The target is a host attachment protein from Rhodobacterales, possibly a single domain of it: MKLKTDTWVVVANGNKYLLLQNFGWPDHLDLRVMKHDEIDVPQTQDLARDRAGREQAKYRPGSSGHKQVDAHEARETAFAKALVAKLNERAQQKRFKDIVIIADPETLGEMRPTYSGQLKELLVGEIPKDLTNLTIPDIEAVVNAA

The starting design is a 93-residue minibinder: EEEEELTEEEKKEREKELEELLKEIMKIRKELADSYLKKLKKAKLKSGGGANDYDLDWDMIEPFPELAKKYLSPEDREKDKELQRLYEKLDAQ

A model of the two together, with the target as the first chain:
């Protein structure tokens, strides 16, 4: 995928994102981190460790487990919607001409319903992968290959 | 013959000029990007983090032409525009 200068590349999952901007040219990507953000998410391993002795008793009807999952999903959904709200605002302000959104399929599913018409017009691609743990050169390689 | 000779010499000179201009402009862009990242980190530390970390300093993220208006001389902005025109010509071929 060839990106124009100033193309925004968003790399996100349910609890963090990187906003990258291409300072290079289509043949010479130079993605720079312009902003990053993350939220505090309870670790699943901590919950599993605490519930190891009780899990067999509480494993049956999933009502209390559903409440914990719903609260976790609500925070991730709010995070994804807040990110898209910022992108929608910047699309209206013409802060960028093109955008690529890179996120895991679940996060993309939370983001797409809230895309504005202006954002959709500037969206040149989506990559359904969680790349938030990659280096910038590795992200550039994935974008080049797409 | 004259066309081929001038074309080869012109290609080498144009590539050298383009490469030097690219290095100069990319250096300036790198410095601007680094300045923004320092501002973002400073603002995040000053606010103490928390639930609003993902909203910090969105107003400072602008396309390069807007950054250039604030921080580049008119001469450097024109160099960047000329480089863009040269790349568009090369890409059109």
């Amino acid at each position: 995928m060839k990106l124009k200068t100033d193309t925004w590349v968003v790399v996100a999952n349910g609890n963090k994102y990187l906003l990258l901007q291409n300072f290079g040219w289509p043949d010479h990507l130079d993605l720079r981190v312009m902003k990053h953000d993350e939220i505090d998410v309870p670790q699943t391993q901590d919950l599993a460790r605490d519930r190891a002795g009780r899990e067999q008793a509480k494993y049956r009807p999933g009502s209390s487990g559903h409440k914990q999952v719903d609260a976790h999903e609500a925070r991730e959904t709010a995070f994804a919607k807040a990110l898209v709200a910022k992108l929608n605002e910047r699309a209206q302000q013409k802060r960028f001409k093109d955008i690529v959104i890179i996120a895991d399929p679940e996060t993309l599913g939370e983001m797409r319903p809230t895309y504005s018409g202006q954002l959709k017009e500037l969206l040149v691609g989506e990559i359904p992968k969680d790349l938030t743990n990659l280096t910038i050169p590795d992200i550039e390689a994935v974008v080049n290959a797409a | 013959e004259e066309e081929e000779e001038l074309t080869e010499e012109e290609k080498k000179e144009r590539e050298k000029e383009l490469e030097e201009l690219l290095k100069e402009i990319m250096k300036i862009r790198k410095e601007l990007a680094d300045s923004y990242l320092k501002k973002l980190k400073k603002a995040k530390l000053k606010s103490g983090g928390g639930a609003n970390d993902y909203d910090l300093d969105w107003d400072m993220i602008e396309p390069f032409p807007e950054l250039a208006k604030k921080y580049l001389s008119p001469e450097d902005r024109e160099k960047d525009k000329e480089l863009q025109r040269l790349y568009e010509k090369l890409d059109a071929q």

The site spans target strands carrying Trp8, Tyr17, Leu19, Arg32, Met34 and Lys35, a helix running through Lys86 and Arg90, and a loop bearing Phe23, Trp25 and His28. The binder's first helix lies along that loop and Met34, while its Trp58 nestles between the target's strands and helix. All structures and effects on binding described here are a model's predictions, not measurements.

## Mutant 1: positions 25 and 36

With leucine in place of Ile25 and phenylalanine in place of Tyr36, the binder ranks far better. Ile25 has no consistent partner, whereas Leu25 reaches target Trp25. Tyr36 rests on target Met34, but Phe36, lacking the hydroxyl, lies against target Phe23. Binder Lys30 also trades an unfavorable approach to target Arg32 for a backbone hydrogen bond with it and contact with target Asp30. Fuller nonpolar cover of the aromatic loop is a plausible cause, though neither swap is tested alone. This mutant becomes the working design.

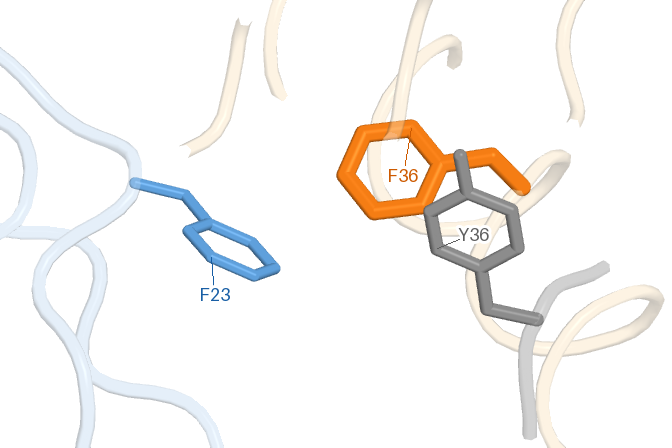
Phenylalanine in place of Tyr36 near target Phe23, with the old binder overlaid on the new pose; the old side chain is gray, the new one orange and target residues blue. These views use one predicted model apiece and draw its polar contacts as dashes; some don't hold up in repeat predictions, and the text doesn't count them.

## Mutant 2: position 35

Phenylalanine in place of Ser35, in the first helix, is predicted to boost binding. Neither residue touches the target consistently. Elsewhere, binder Gln84 gains packing against target Trp25, while binder Lys30 and Leu37 lose packing against target Asp30 and Phe23, respectively. These shifts do not clearly explain the gain, which may arise within the binder itself. Phe35 is carried forward.

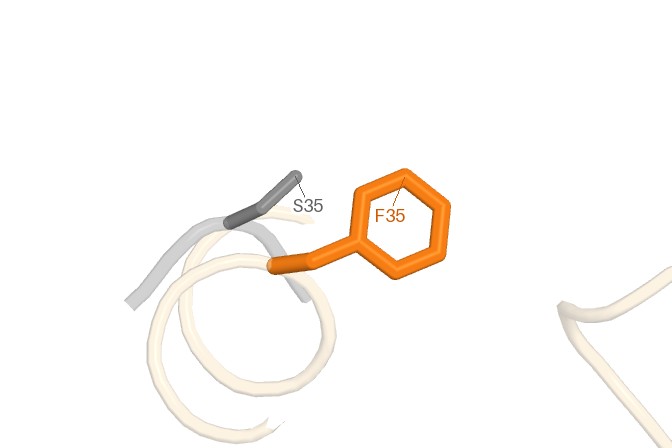
Phenylalanine in place of Ser35, with no target residue near enough to draw.

## Mutant 3: positions 30 and 84

Glutamate in place of Lys30, together with threonine in place of Gln84, gives a much poorer predicted binder. Lys30 forms a salt bridge with target Asp30 and a backbone hydrogen bond with target Arg32. Glu30 pairs with Arg32 instead, but brings a negative charge near Asp30. In the fourth helix, Gln84 hydrogen-bonds to target Trp25 and lies against it, and the shorter threonine does neither. Binder Phe36 and Pro63 also lose their packing on the target, although Leu22 and Ala33 gain some. Either swap could be responsible, and both are dropped.

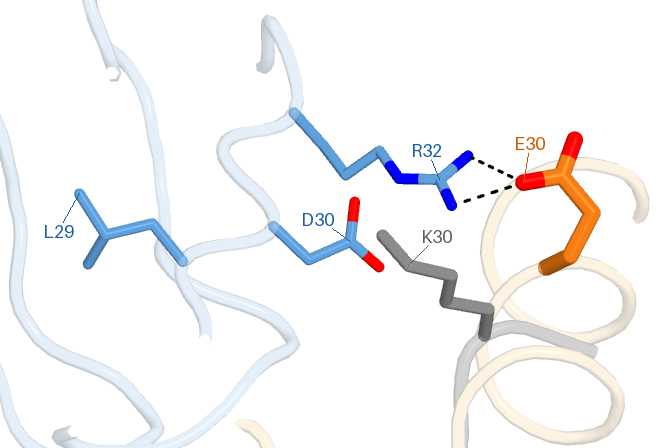
Glutamate in place of Lys30, with target Leu29, Asp30 and Arg32.

## Mutant 4: position 46

Leucine in place of Lys46 is predicted to be tolerated, ranking about level with the working design. Neither side chain at this first-helix position engages the target, which is consistent with the charge mattering little here. The working design is unchanged.

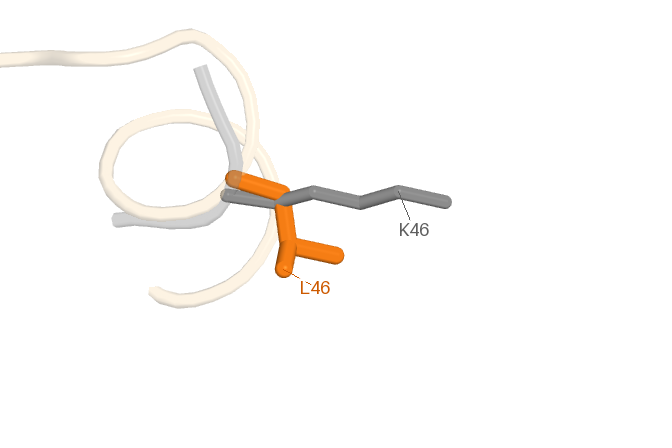
Leucine in place of Lys46, with no target residue within drawing range.

## Mutant 5: positions 26, 46 and 54

This mutant has leucine in place of Met26, leucine in place of Lys46 and aspartate in place of Tyr54, and it ranks better. Leu26 keeps the methionine's contacts with target Trp25 and His28, and Leu46 stays clear of the target.

The larger change is in the second helix. Tyr54 only grazes the target strand from Val33 to His36, whereas Asp54 forms salt bridges with target Lys35 and Lys86, despite lying near target Asp37. Binder Asp55 switches from Lys35 to Lys86 and approaches the like-charged target Glu89. Binder Leu56 loses its contacts with target Met34, and binder Leu22 gains one with His28. Matching an acid to the lysines is an attractive explanation, but Leu26 may also contribute. All three swaps enter the working design.

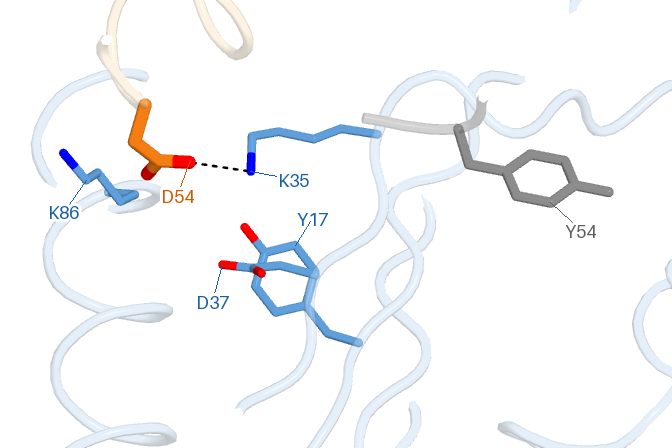
Aspartate in place of Tyr54 among target Tyr17, Lys35, Asp37 and Lys86, with the old binder overlaid on the new pose.

## Mutant 6: positions 37 and 57

A large predicted loss follows from glutamine in place of Leu37 and glutamine in place of Asp57. Leu37 rests against target Arg32 and Met34. Gln37 hydrogen-bonds to Arg32 and the backbone of target Val33, but gives up Met34. Gln57 keeps the aspartate's contact with target Lys35 and adds a hydrogen bond, while binder Leu22 slips off target His28. The new hydrogen bonds apparently fail to compensate for lost nonpolar contact, lost charge or both. Neither swap is kept.

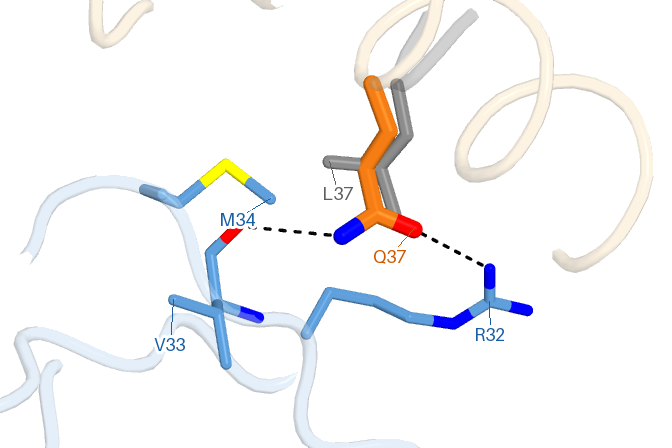
Glutamine in place of Leu37, with target Arg32, Val33 and Met34.

## Mutant 7: positions 37, 45 and 65

The combination of glutamine in place of Leu37, isoleucine in place of Leu45 and tyrosine in place of Pro65 ranks far worse. The model cannot place this binder reliably, so its new contacts are unknown. In the working design, Leu37 covers target Arg32 and Met34, Leu45 has no regular partner, and Pro65, in the third helix, just brushes target Asp6. The loss cannot be assigned from this mutant alone, and it is set aside.

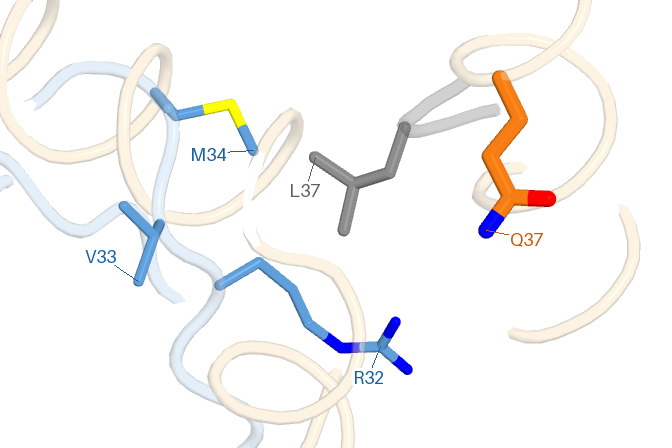
Glutamine in place of Leu37, overlaid on the earlier pose beside target Arg32, Val33 and Met34.

## Mutant 8: positions 31 and 65

Lysine in place of Glu31 with tyrosine in place of Pro65 is predicted to be severely damaging. Again no dependable pose emerges. Glu31, in the first helix, has no lasting target contact to lose. Suspicion falls on Tyr65, shared with the previous mutant, though the charge reversal could also matter. The working design stands.

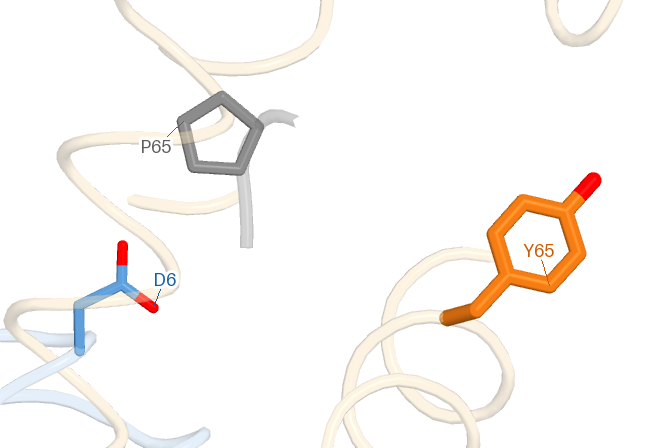
Tyrosine in place of Pro65 near target Asp6, overlaid on the earlier pose.

## Mutant 9: position 65

On its own, tyrosine in place of Pro65 ranks far worse. The pose is once more unresolved, so this swap is enough to account for the preceding two losses. Proline's marginal contact with target Asp6 seems too small to explain the effect. Its rigid ring may instead shape the start of the third helix, where binder Phe64 makes a backbone hydrogen bond with Asp6, or tyrosine may simply be too bulky. Pro65 stays.

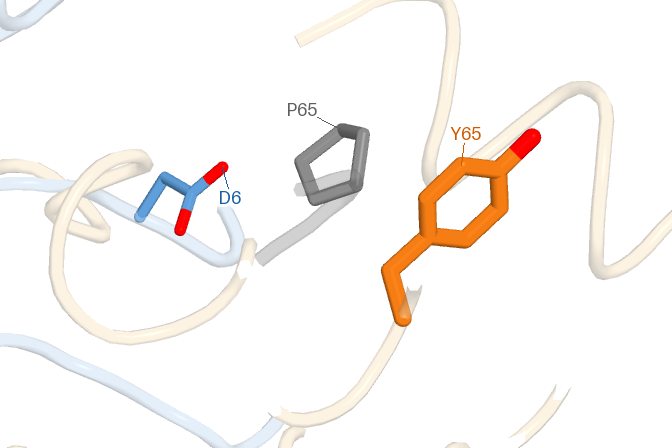
Tyrosine in place of Pro65 as a single swap, overlaid on the earlier pose beside target Asp6.

## Mutant 10: position 57

Glutamine in place of Asp57 alone is predicted to diminish binding sharply. Both residues lie against target Lys35, and the only contact lost is between binder Leu22 and target His28, so the contacts explain little. The negative charge may suit this basic patch even without a salt bridge, or aspartate may support the backbone next to binder Trp58. This swap could account for the loss in mutant 6 without Gln37. Asp57 is retained.

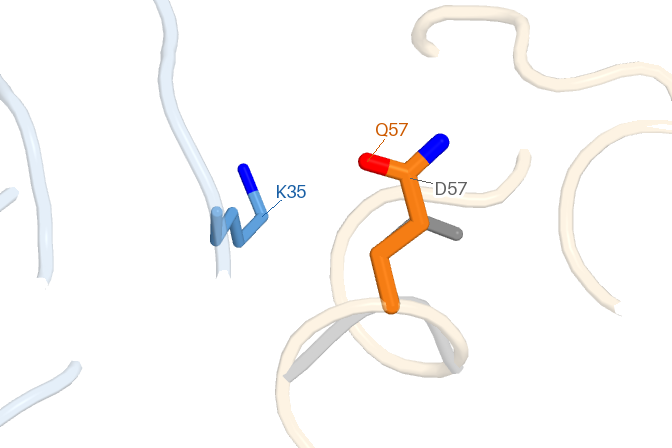
Glutamine in place of Asp57, with target Lys35.

## Mutant 11: positions 37 and 65

Pairing glutamine in place of Leu37 with tyrosine in place of Pro65 yields a far poorer predicted binder. No trustworthy pose shows what becomes of the leucine's contacts with target Arg32 and Met34. Because Tyr65 alone has a similar effect, the result says little about Gln37. Both swaps are discarded.

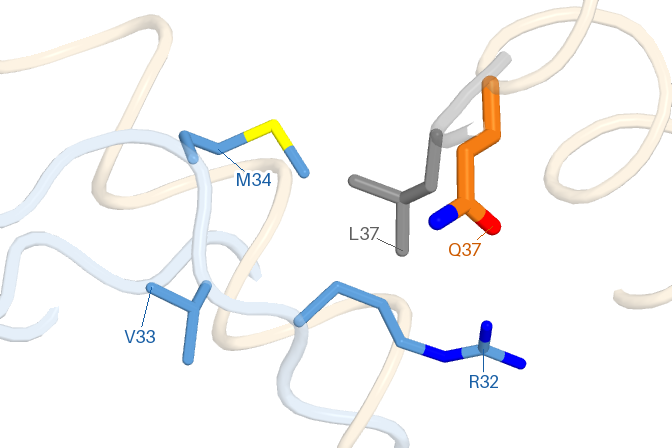
Glutamine in place of Leu37, with target Arg32, Val33 and Met34, shown on the earlier pose.

## Mutant 12: position 33

With glycine in place of Ala33, the binder ranks far worse. The alanine methyl group sits against target Phe23, whereas glycine only skims Phe23 and target Arg32. Removing the methyl may leave a gap and loosen the first helix, since glycine favors helices less than alanine does. The working design keeps Ala33.

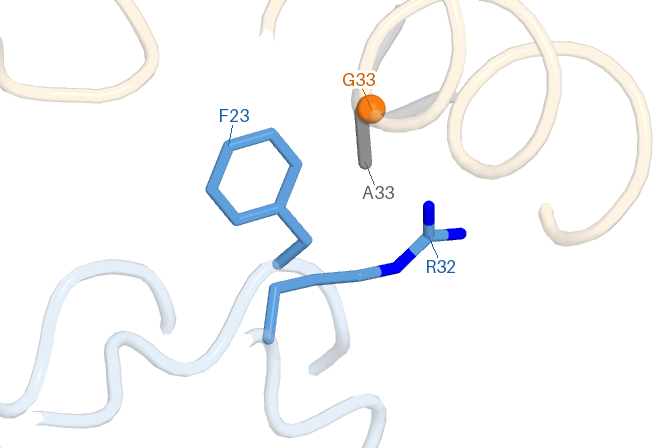
Glycine in place of Ala33, with target Phe23 and Arg32.

## Mutant 13: positions 26, 34 and 44

Threonine in place of Leu26, asparagine in place of Asp34 and asparagine in place of Lys44 together bring a predicted loss. Thr26 exchanges the leucine's packing on target Trp25 and His28 for a hydrogen bond to Trp25. Asn34 reduces a salt bridge with target Arg32 to a hydrogen bond, and Asn44 lacks the lysine's bond to the backbone of target Met34. Binder Asp54 also loses its salt bridges, and binder Leu22 leaves His28. Each swap plausibly weakens an interaction, but their shares cannot be separated. None is adopted.

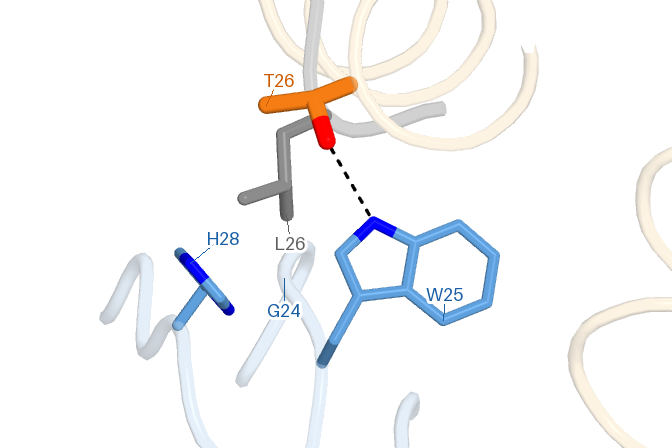
Threonine in place of Leu26, with target Gly24, Trp25 and His28.

## Mutant 14: positions 33 and 59

Leucine in place of Ala33 and methionine in place of Asp59 are jointly predicted to be very damaging. The binder's placement becomes uncertain. Leucine may crowd the space that alanine fills beside target Phe23. Methionine cannot reproduce the salt bridges that Asp59, in the second helix, makes with target Arg90 and Arg95. Either could cause the loss, and the mutant is not carried forward.

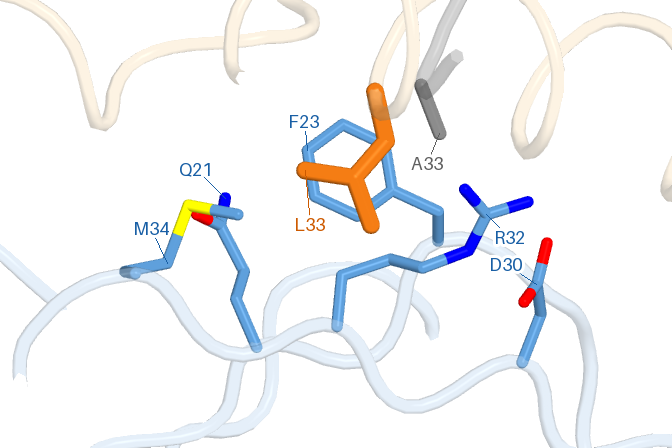
Leucine in place of Ala33, overlaid on the earlier pose among target Gln21, Phe23, Asp30, Arg32 and Met34.

## Mutant 15: positions 32, 33 and 37

A mutant with glutamate in place of Leu32, glycine in place of Ala33 and glutamine in place of Leu37 ranks far worse. It has no reliable pose. Leu32 makes no persistent target contact, while Ala33 and Leu37 cover target Phe23, Arg32 and Met34. Stripping nonpolar groups from this stretch could disturb both the helix and its interface. The working design remains as it is.

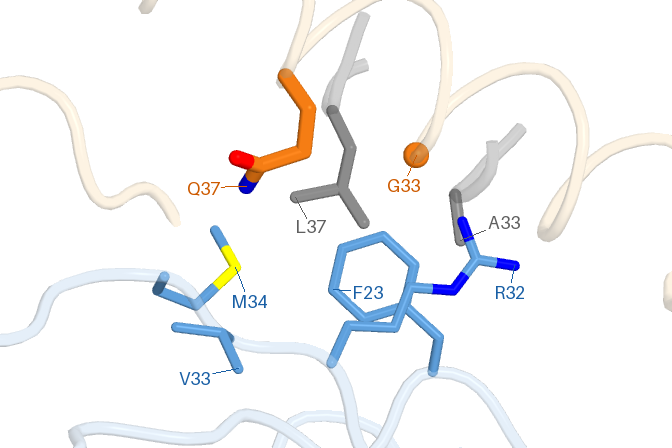
Glutamine in place of Leu37 and glycine in place of Ala33, with target Phe23, Arg32, Val33 and Met34.

## Mutant 16: positions 33 and 45

Glycine in place of Ala33, combined with isoleucine in place of Leu45, leaves predicted binding essentially unchanged. Gly33 again only skims target Phe23 and Arg32, and position 45 stays out of contact. Binder Leu37 now reaches Phe23, perhaps making up for the missing methyl. The contacts do not show how Ile45 would bring this about, so the contrast with mutant 12 may partly reflect variability in the predictions. Neither swap is carried forward.

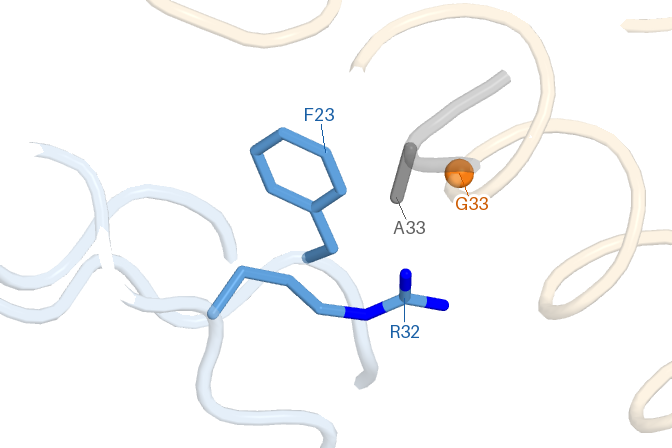
Glycine in place of Ala33 in the double mutant, with target Phe23 and Arg32.

## Final design and what the target favors

The best design is mutant 5, which carries Leu25, Leu26, Phe35, Phe36, Leu46 and Asp54. It ranks far better than the start, and its interface is predicted with confidence.

Its sequence is: EEEEELTEEEKKEREKELEELLKELLKIRKELADFFLKKLKKAKLLSGGGANDDDLDWDMIEPFPELAKKYLSPEDREKDKELQRLYEKLDAQ

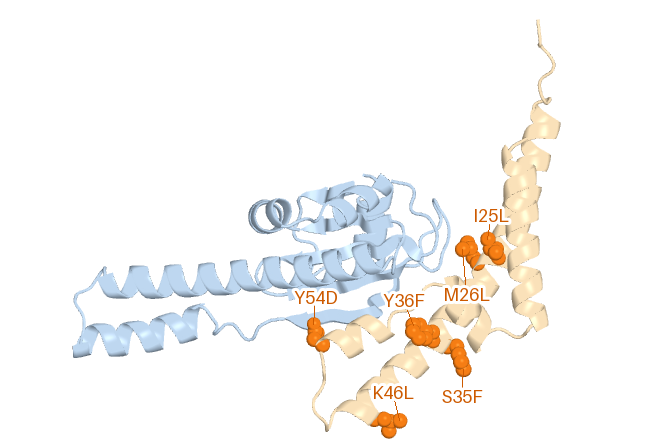
The final complex, with the target in pale blue, the binder in pale orange and side chains that differ from the start as orange spheres.

The predictions favor nonpolar cover of the target's aromatic loop. Binder Leu22, Leu25, Leu26 and Tyr87 surround target Trp25 and His28, while binder Ala33, Phe36 and Leu67 meet target Phe23. Alanine is the safest choice at position 33, since glycine gives mixed results and leucine appears only in a poorly ranked pair. Binder Trp58 and Ile61 fill the hydrophobic patch around target Trp8 and Leu19, though neither is varied. Phenylalanine is favored at binder position 35 despite making no direct contact.

The target's basic residues appear to call for acidic partners. Binder Asp54, Asp55 and Asp59 pair with the cluster of target Lys35, Lys86, Arg90 and Arg95, with Asp57 alongside, and binder Asp34 pairs with target Arg32.

The clearest swaps to avoid are glutamine in place of Asp57 and tyrosine in place of Pro65, each a large predicted loss by itself. Keeping binder Lys30, Leu37, Lys44 and Gln84 is also prudent, although that evidence comes only from combined swaps. In these predictions, trading packing or charge for a neutral hydrogen bond brings no advantage.